User: The target is an endonuclease domain-containing protein from Streptomyces, possibly just one domain of it.

Target sequence: MTPPARTVADLIRRGPREEAVVAADSALSRRVVGGVRRPALVHPDELGTELAARRPGAPRARRWLGLTDPAAGSPAETLARLHMHDAGLHPESQPLPHTPDGRGIRPDFLFRAAGLVVEIEGHPFHGTREAHERDTRRFNALPDCPGVRRVLRFTATEVFHRPVAVIATIRATLGRLGEAGT

Starting 65-residue minibinder: MSKKAKKKEKSLYYLQKIFDLFALIQENPKSKDLKKFEKLVDKYLENGGSKNNIKYLIKFYKELK

Predicted complex (target, then binder):
């Protein structure tokens, strides 16, 4: 196994869950870094085989591997997904709604039946001024997509440190959209 | 919000940056990237990252020096 694969496997075995799944998503994702395409550093099959080995914590490790998502672009996106999962909320990850002029926009999460998009603002260590400007244009364009009725935006800080408030806001918004449909 | 919670947040982002740089070094190792890798490891550790968690990444780096 490569150094990234060994690192992820050890974290999945040891925990805690949030650190393990964040690290796994970070290694599994394909990313553009400084204009350069970074491939996936680890393949799910490699982790599955390694974690199937008879070691302490293997059943839990397999369950946590099942919570990974290569589409997550940041630690905050992974945590938001886990918080929503724990709360019984199951949005689509990385859907591709289109503006009326045919451009595709890929939000972080979509509750399709309600028309709610949830966006996680980029972390300061990850973002550039140029990236922030692109995020703003995407945020402003999302309400133009058919079927998008509301957009919520949370900071990485809110996701890491105020998960209960994040979930409460999502639930309240879903409730209003369900009622407003009448 | 505790200092410990903020450090944990930072350590996870530093680990992601270490992975990103690992991919670059693996394809084409350069001395400036090796120094950057060392700095990212220090940042990870300063923010409560465990050296044991990343021991294989540290070993890879040392073998390239």
């Amino acid at each position: 196994m490569t150094p990234p694969a060994r690192t992820v496997a050890d974290l999945i075995r040891r925990g805690p869950r949030e650190e393990a799944v964040v690290a796994a998503d970070s290694a599994l994702s394909r990313r553009v870094v400084g204009g350069v395409r970074r491939p996936a550093l680890v393949h799910p099959d490699e982790l599955g085989t390694e974690l199937a080995a008879r070691r302490p914590g293997a059943p839990r490790a397999r369950r946590w591997l099942g919570l990974t998502d290569p589409a997550a672009g940041s630690p905050a996106e992974t945590l938001a997904r886990l918080h929503m999962h724990d709360a019984g909320l199951h949005p689509e990850s990385q859907p591709l709604p289109h503006t009326p002029d045919g451009r595709g926009i890929r939000p972080d999460f979509l509750f399709r039946a309600a028309g709610l998009v949830v966006e996680i603002e980029g972390h300061p260590f990850h973002g550039t001024r140029e990236a922030h400007e692109r995020d703003t244009r995407r945020f402003n364009a999302l309400p133009d997509c058919p079927g998008v009725r509301r957009v919520l935006r949370f900071t990485a800080t809110e996701v890491f440190h105020r998960p209960v408030a994040v979930i409460a806001t999502i639930r309240a918004t879903l409730g209003r959209l369900g009622e407003a449909g009448t | 919000m505790s200092k410990k919670a903020k450090k944990k947040e930072k350590s996870l982002y530093y680990l992601q940056k270490i992975f990103d740089l690992f991919a670059l070094i693996q394809e084409n190792p350069k001395s400036k990237d090796l120094k950057k890798f060392e700095k990212l490891v220090d940042k990870y550790l300063e923010n409560g990252g465990s050296k044991n968690n990343i021991k294989y990444l540290i070993k890879f780096y040392k073998e390239l020096k």

Where is the site?

Advisor: It spans the target's N-terminal region, including P4, T7, L11, R14, E19, S26, R31 and R38, and extends to P75, F160 and H161. All structures and binding effects here are model predictions, not experimental findings.

User: The first trial swaps K6I and N52K into the binder. K6 grazes target H161, and N52 grazes target R14. Is this a poorer binder than the start?

Advisor: No, it is predicted to be equivalent. I6 still brushes H161, and K52 has no steady partner. Neither position seems to contribute much in this pose.

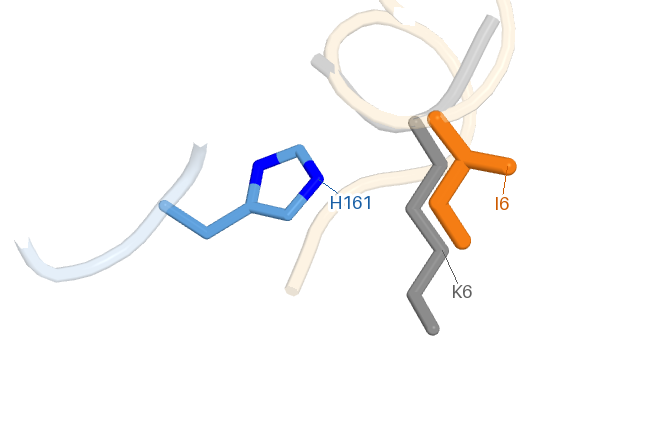
K6I beside target H161, with the old side chain gray, the new one orange and target residues blue. The close-ups each come from a single predicted structure, whose polar contacts are dashed; the description keeps to bonds found in a majority of the models.

User: Next come D20G and L57R. Binder D20 forms salt bridges with target R31 and R38, while L57 rests on target P3, P4 and T7. Is affinity expected to increase?

Advisor: No, a decrease is expected. G20's backbone hydrogen-bonds to target S26 and R57 to T7, but the salt bridges are gone. That loss is a plausible cause, though the swaps aren't separated.

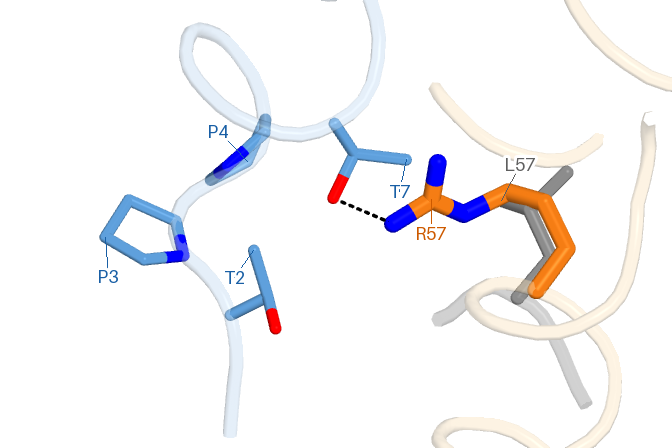
L57R with target P3, P4 and T7.

User: Binder F19, in the first helix, lies against target P4, T7, V8, A23, S26, A27 and L41. With F19V alone, would binding stay the same?

Advisor: No, it is predicted to increase, so this becomes the working design. V19 touches only S26 and A27, while binder A5, L12 and L15 gain contacts with target H161, E18 and E19, respectively. The smaller side chain may let the helix settle better.

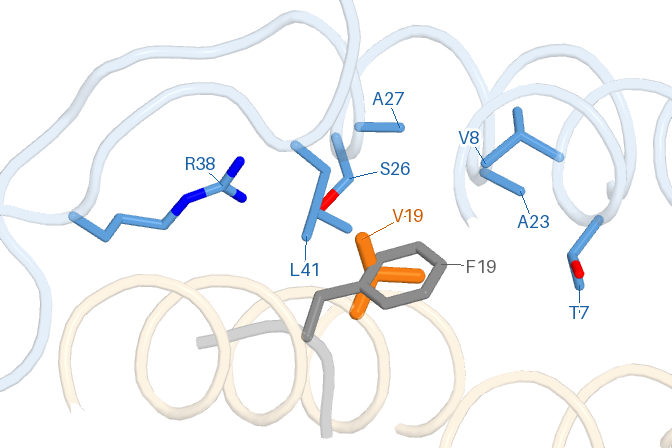
F19V among target T7, A23, S26, A27 and L41.

User: Binder L57 now leans on target L11. Could L57M weaken the interaction?

Advisor: Unlikely; predicted binding stays similar, and L57 remains. Methionine only skims target T7 and L11, but binder Y13 and V19 gain contacts, perhaps compensating.

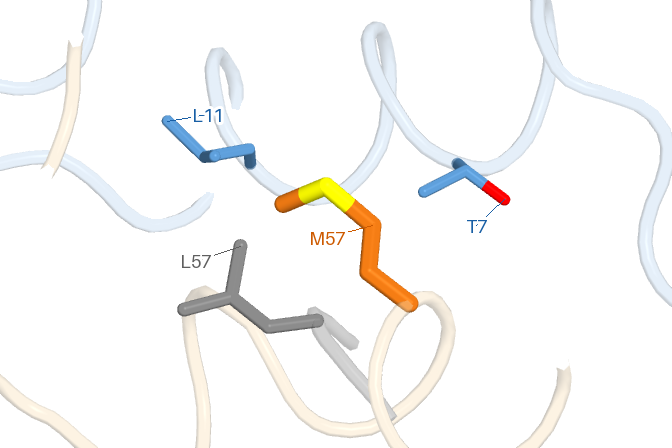
L57M near target T7 and L11.

User: Binder L15 touches target E19, and D20 pairs with target R31 and R38. Does L15R with D20I make a poorer binder?

Advisor: Yes, far poorer by prediction, and it is discarded. The variant can't be placed reliably, so its contacts are unknown. Isoleucine cannot form salt bridges, but either swap could be responsible.

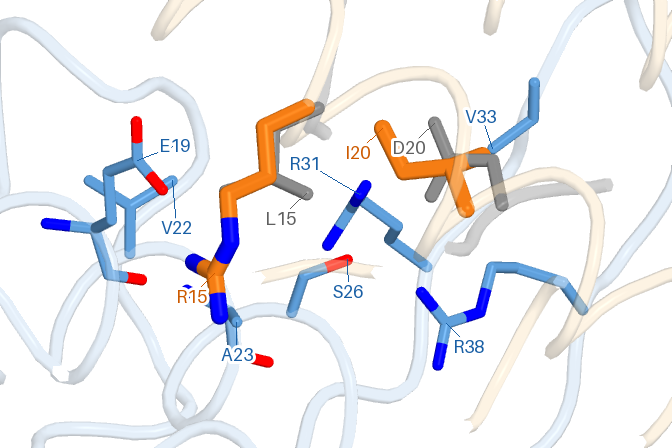
D20I and L15R laid onto the earlier design's pose, near target E19, R31 and R38.

User: Is L15F alone, replacing that leucine against target E19, expected to increase affinity?

Advisor: No, a decrease is expected, so leucine stays. F15 reaches target L11 and A23 instead, and binder Y44 loses its contact with E19. The ring may be too bulky here.

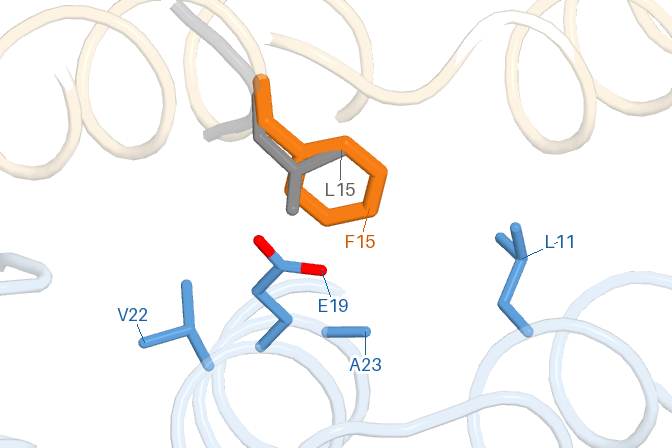
L15F with target L11, E19 and A23.

User: Binder Q16 hydrogen-bonds to the backbone of target G73 and touches P75, and F22 sits on target L41. Would Q16K with F22Y leave binding the same?

Advisor: No, it is predicted to increase, and both join the working design. K16 lies along target S74 and P75, despite the like charge of R31 nearby. Y22 covers target P4, T7 and L41 and hydrogen-bonds to T7. That broader fit may help, but neither swap is tested alone.

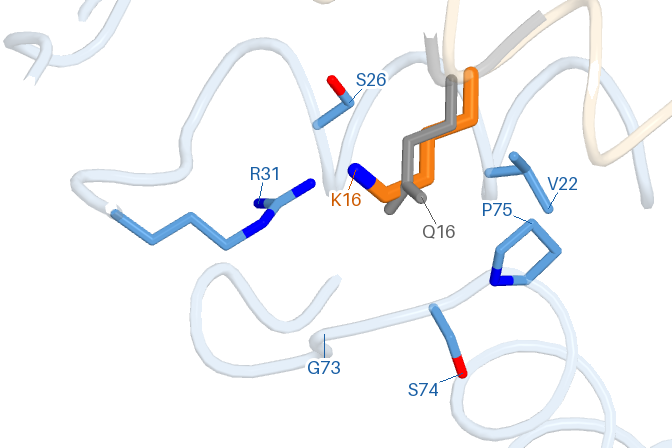
Q16K near target R31, G73, S74 and P75.

User: Binder K6 and K59 just brush target H161 and T2, respectively. Could K6T with K59L weaken the interaction?

Advisor: Unlikely; it should stay similar in the model, and neither is kept. T6 still grazes H161 and L59 makes no lasting contact, as suits peripheral positions.

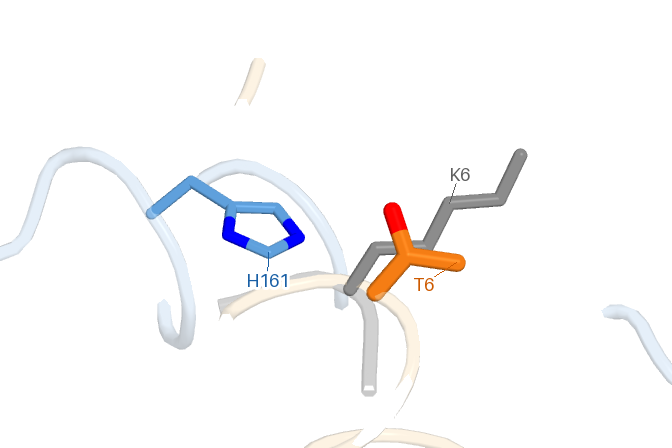
K6T beside target H161.

User: Besides its salt bridges, binder D20 now hydrogen-bonds to target S26 and touches V33. Is D20F a poorer binder?

Advisor: Yes, a far poorer one is predicted. F20 ends up against target E19, and binder L12 leaves target V22 and L79, suggesting a shifted pose. This lone swap implies that the acid helps anchor the helix, so D20 stays.

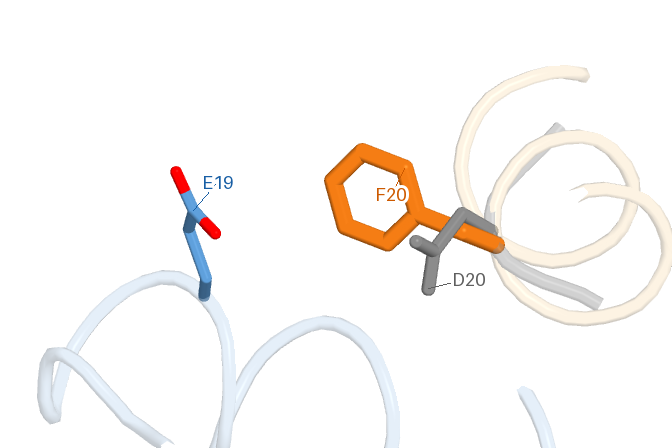
D20F by target E19, with the old binder laid onto the new pose.

User: Binder N52 now hydrogen-bonds to target R14. Is N52I expected to increase affinity?

Advisor: No, a decrease is expected, and N52 is retained. Isoleucine touches R14 but its side chain cannot hydrogen-bond, and binder Y22 slips off target P4 and T7. The polar contact probably matters now that it has formed.

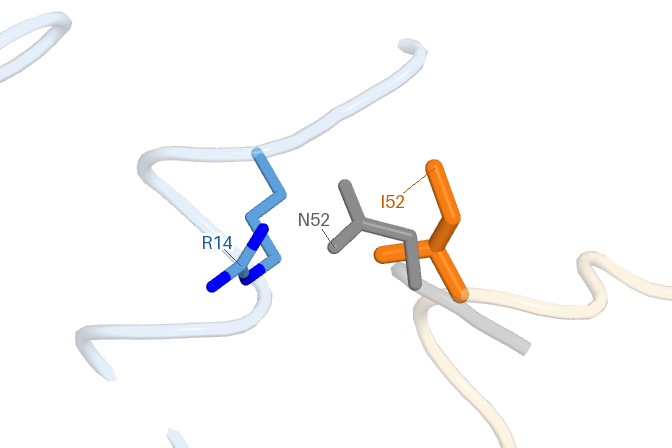
N52I against target R14.

User: Binder A5 touches target H161, and L57 contacts target T7 and L11. With A5P and L57Q, would binding stay the same?

Advisor: No, it is predicted to fall sharply, so both are dropped. P5 still meets H161, Q57 only skims its partners, and binder N52 loses its bond to target R14. Proline may disturb the first helix, or glutamine may suit the nonpolar L11 poorly.

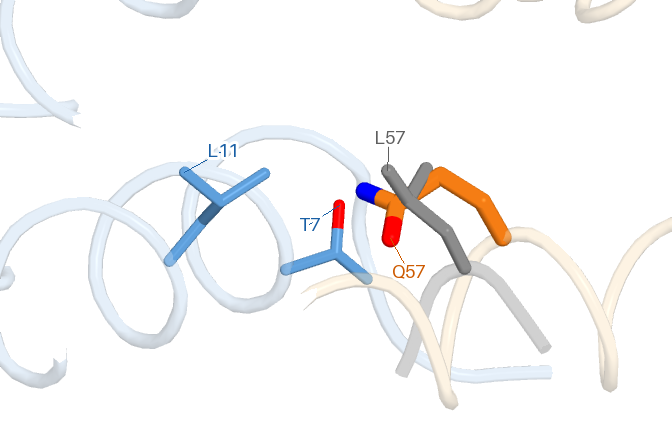
L57Q near target T7 and L11.

User: Binder K8 grazes target E18 and F160, while Y22 covers target P4, T7 and L41. Could K8M with Y22F weaken the interaction?

Advisor: Yes, the model suggests it does, and neither is kept. M8 settles on F160, but F22 retains only L41 and loses the hydrogen bond to T7. Reduced packing may contribute, though this pair cannot assign the blame.

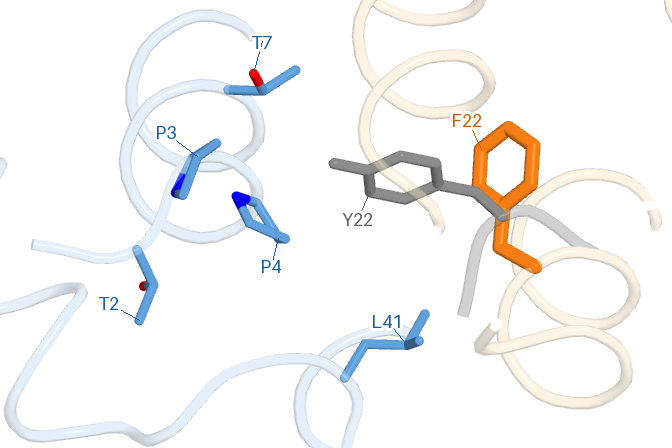
Y22F with target P4, T7 and L41.

User: Binder E27 touches target R38 and P39, and E63 touches the target's M1. Does E27Q with E63F make a poorer binder?

Advisor: No, an equivalent one is predicted, leaving the working design unchanged. Q27 hydrogen-bonds to the backbone of target P39 and A40, and F63 still meets M1. Neither charge appears essential.

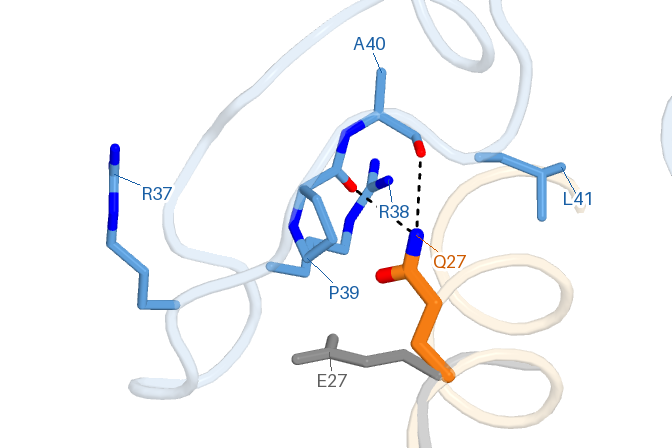
E27Q near target R38, P39 and A40.

User: Binder L24 contacts target V36, and Y56 lies on target T7 and D10. Is L24D with Y56P expected to increase affinity?

Advisor: Yes, an increase is expected, and both enter the working design. D24 forms a salt bridge with target R31, P56 nestles against target D10, L11 and R14, and binder N52 gains a backbone hydrogen bond to R14. Charge pairing, a closer third helix or both could explain it.

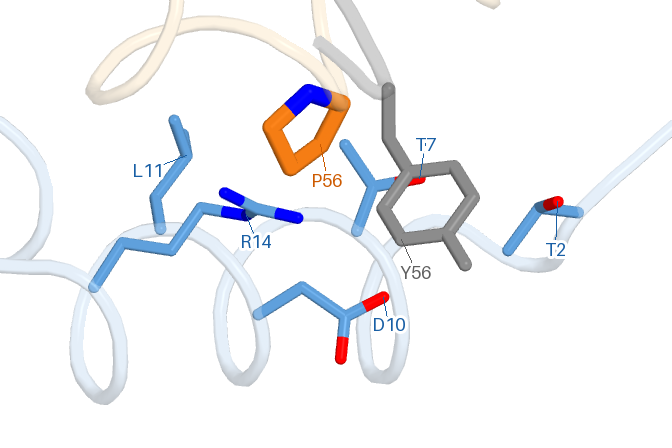
Y56P with target T7, D10, L11 and R14.

User: The binder's M1 rests on target H161. With M1T alone, would binding stay the same?

Advisor: Yes, it is predicted to, and the swap isn't adopted. T1 has no stable partner, suggesting that this terminal contact is dispensable.

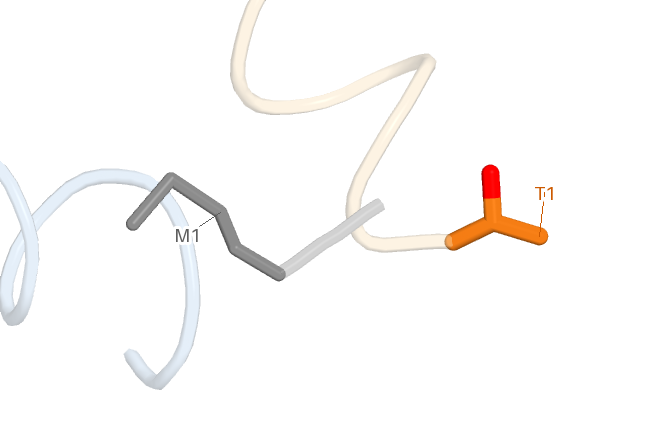
M1T, with the old binder laid onto the new pose and no target residue close enough to draw.

User: Binder K6 touches target H161, and Y22 still hydrogen-bonds to target T7. Could K6Q with Y22F weaken the interaction?

Advisor: Unlikely; predicted binding stays similar, so the working design stands. Q6 brushes H161, and this time F22 keeps target P4, T7 and L41. The ring's packing may therefore matter more than its hydroxyl, although the background and partner swap both differ from the earlier Y22F trial.

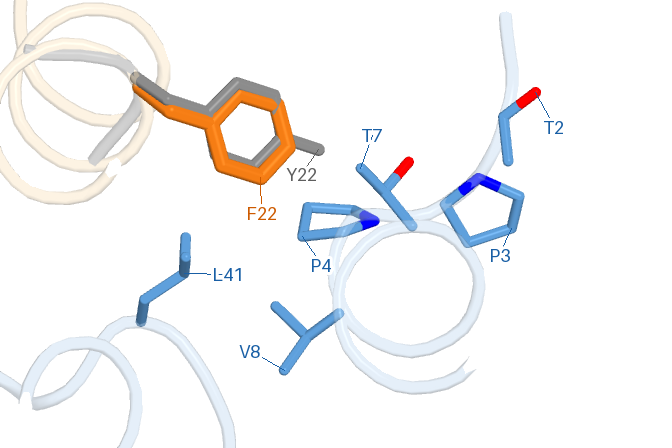
Y22F beside target P4, T7 and L41.

User: Which design is best overall?

Advisor: The one carrying Q16K, F19V, F22Y, L24D and Y56P. It is predicted to bind far better than the start, with a confidently modelled interface.

Final sequence: MSKKAKKKEKSLYYLKKIVDLYADIQENPKSKDLKKFEKLVDKYLENGGSKNNIKPLIKFYKELK

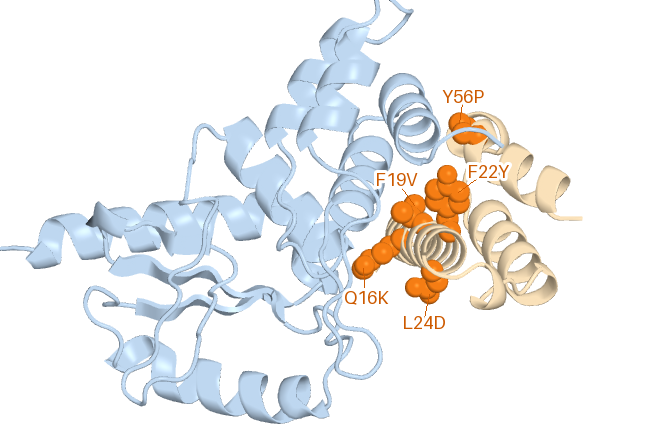
The final complex, with the target pale blue, the binder pale orange and side chains changed from the start as orange spheres.

User: What does this target want from a binder?

Advisor: The predictions favor a first helix with moderately sized nonpolar side chains: L12 against target V22, P75, L79 and F160, L15 by target E19, and V19 by target A23, S26 and A27. They also favor an aromatic ring at binder position 22, over target P4, T7 and L41, and acids at 20 and 24, near target R31. K16 fits along target S74 and P75.

On the third helix, they favor N52 hydrogen-bonding to target R14, with P56 and a nonpolar residue at 57 against target L11. The evidence for positions 16, 22, 24 and 56 comes from paired swaps, and L12 is untested. Binder positions 1, 6, 27, 59 and 63 look tolerant.

The predictions argue against phenylalanine at binder positions 15, 19 or 20, isoleucine at 52, and the combination of A5P with L57Q. Every variant that gives up D20 is predicted to bind worse.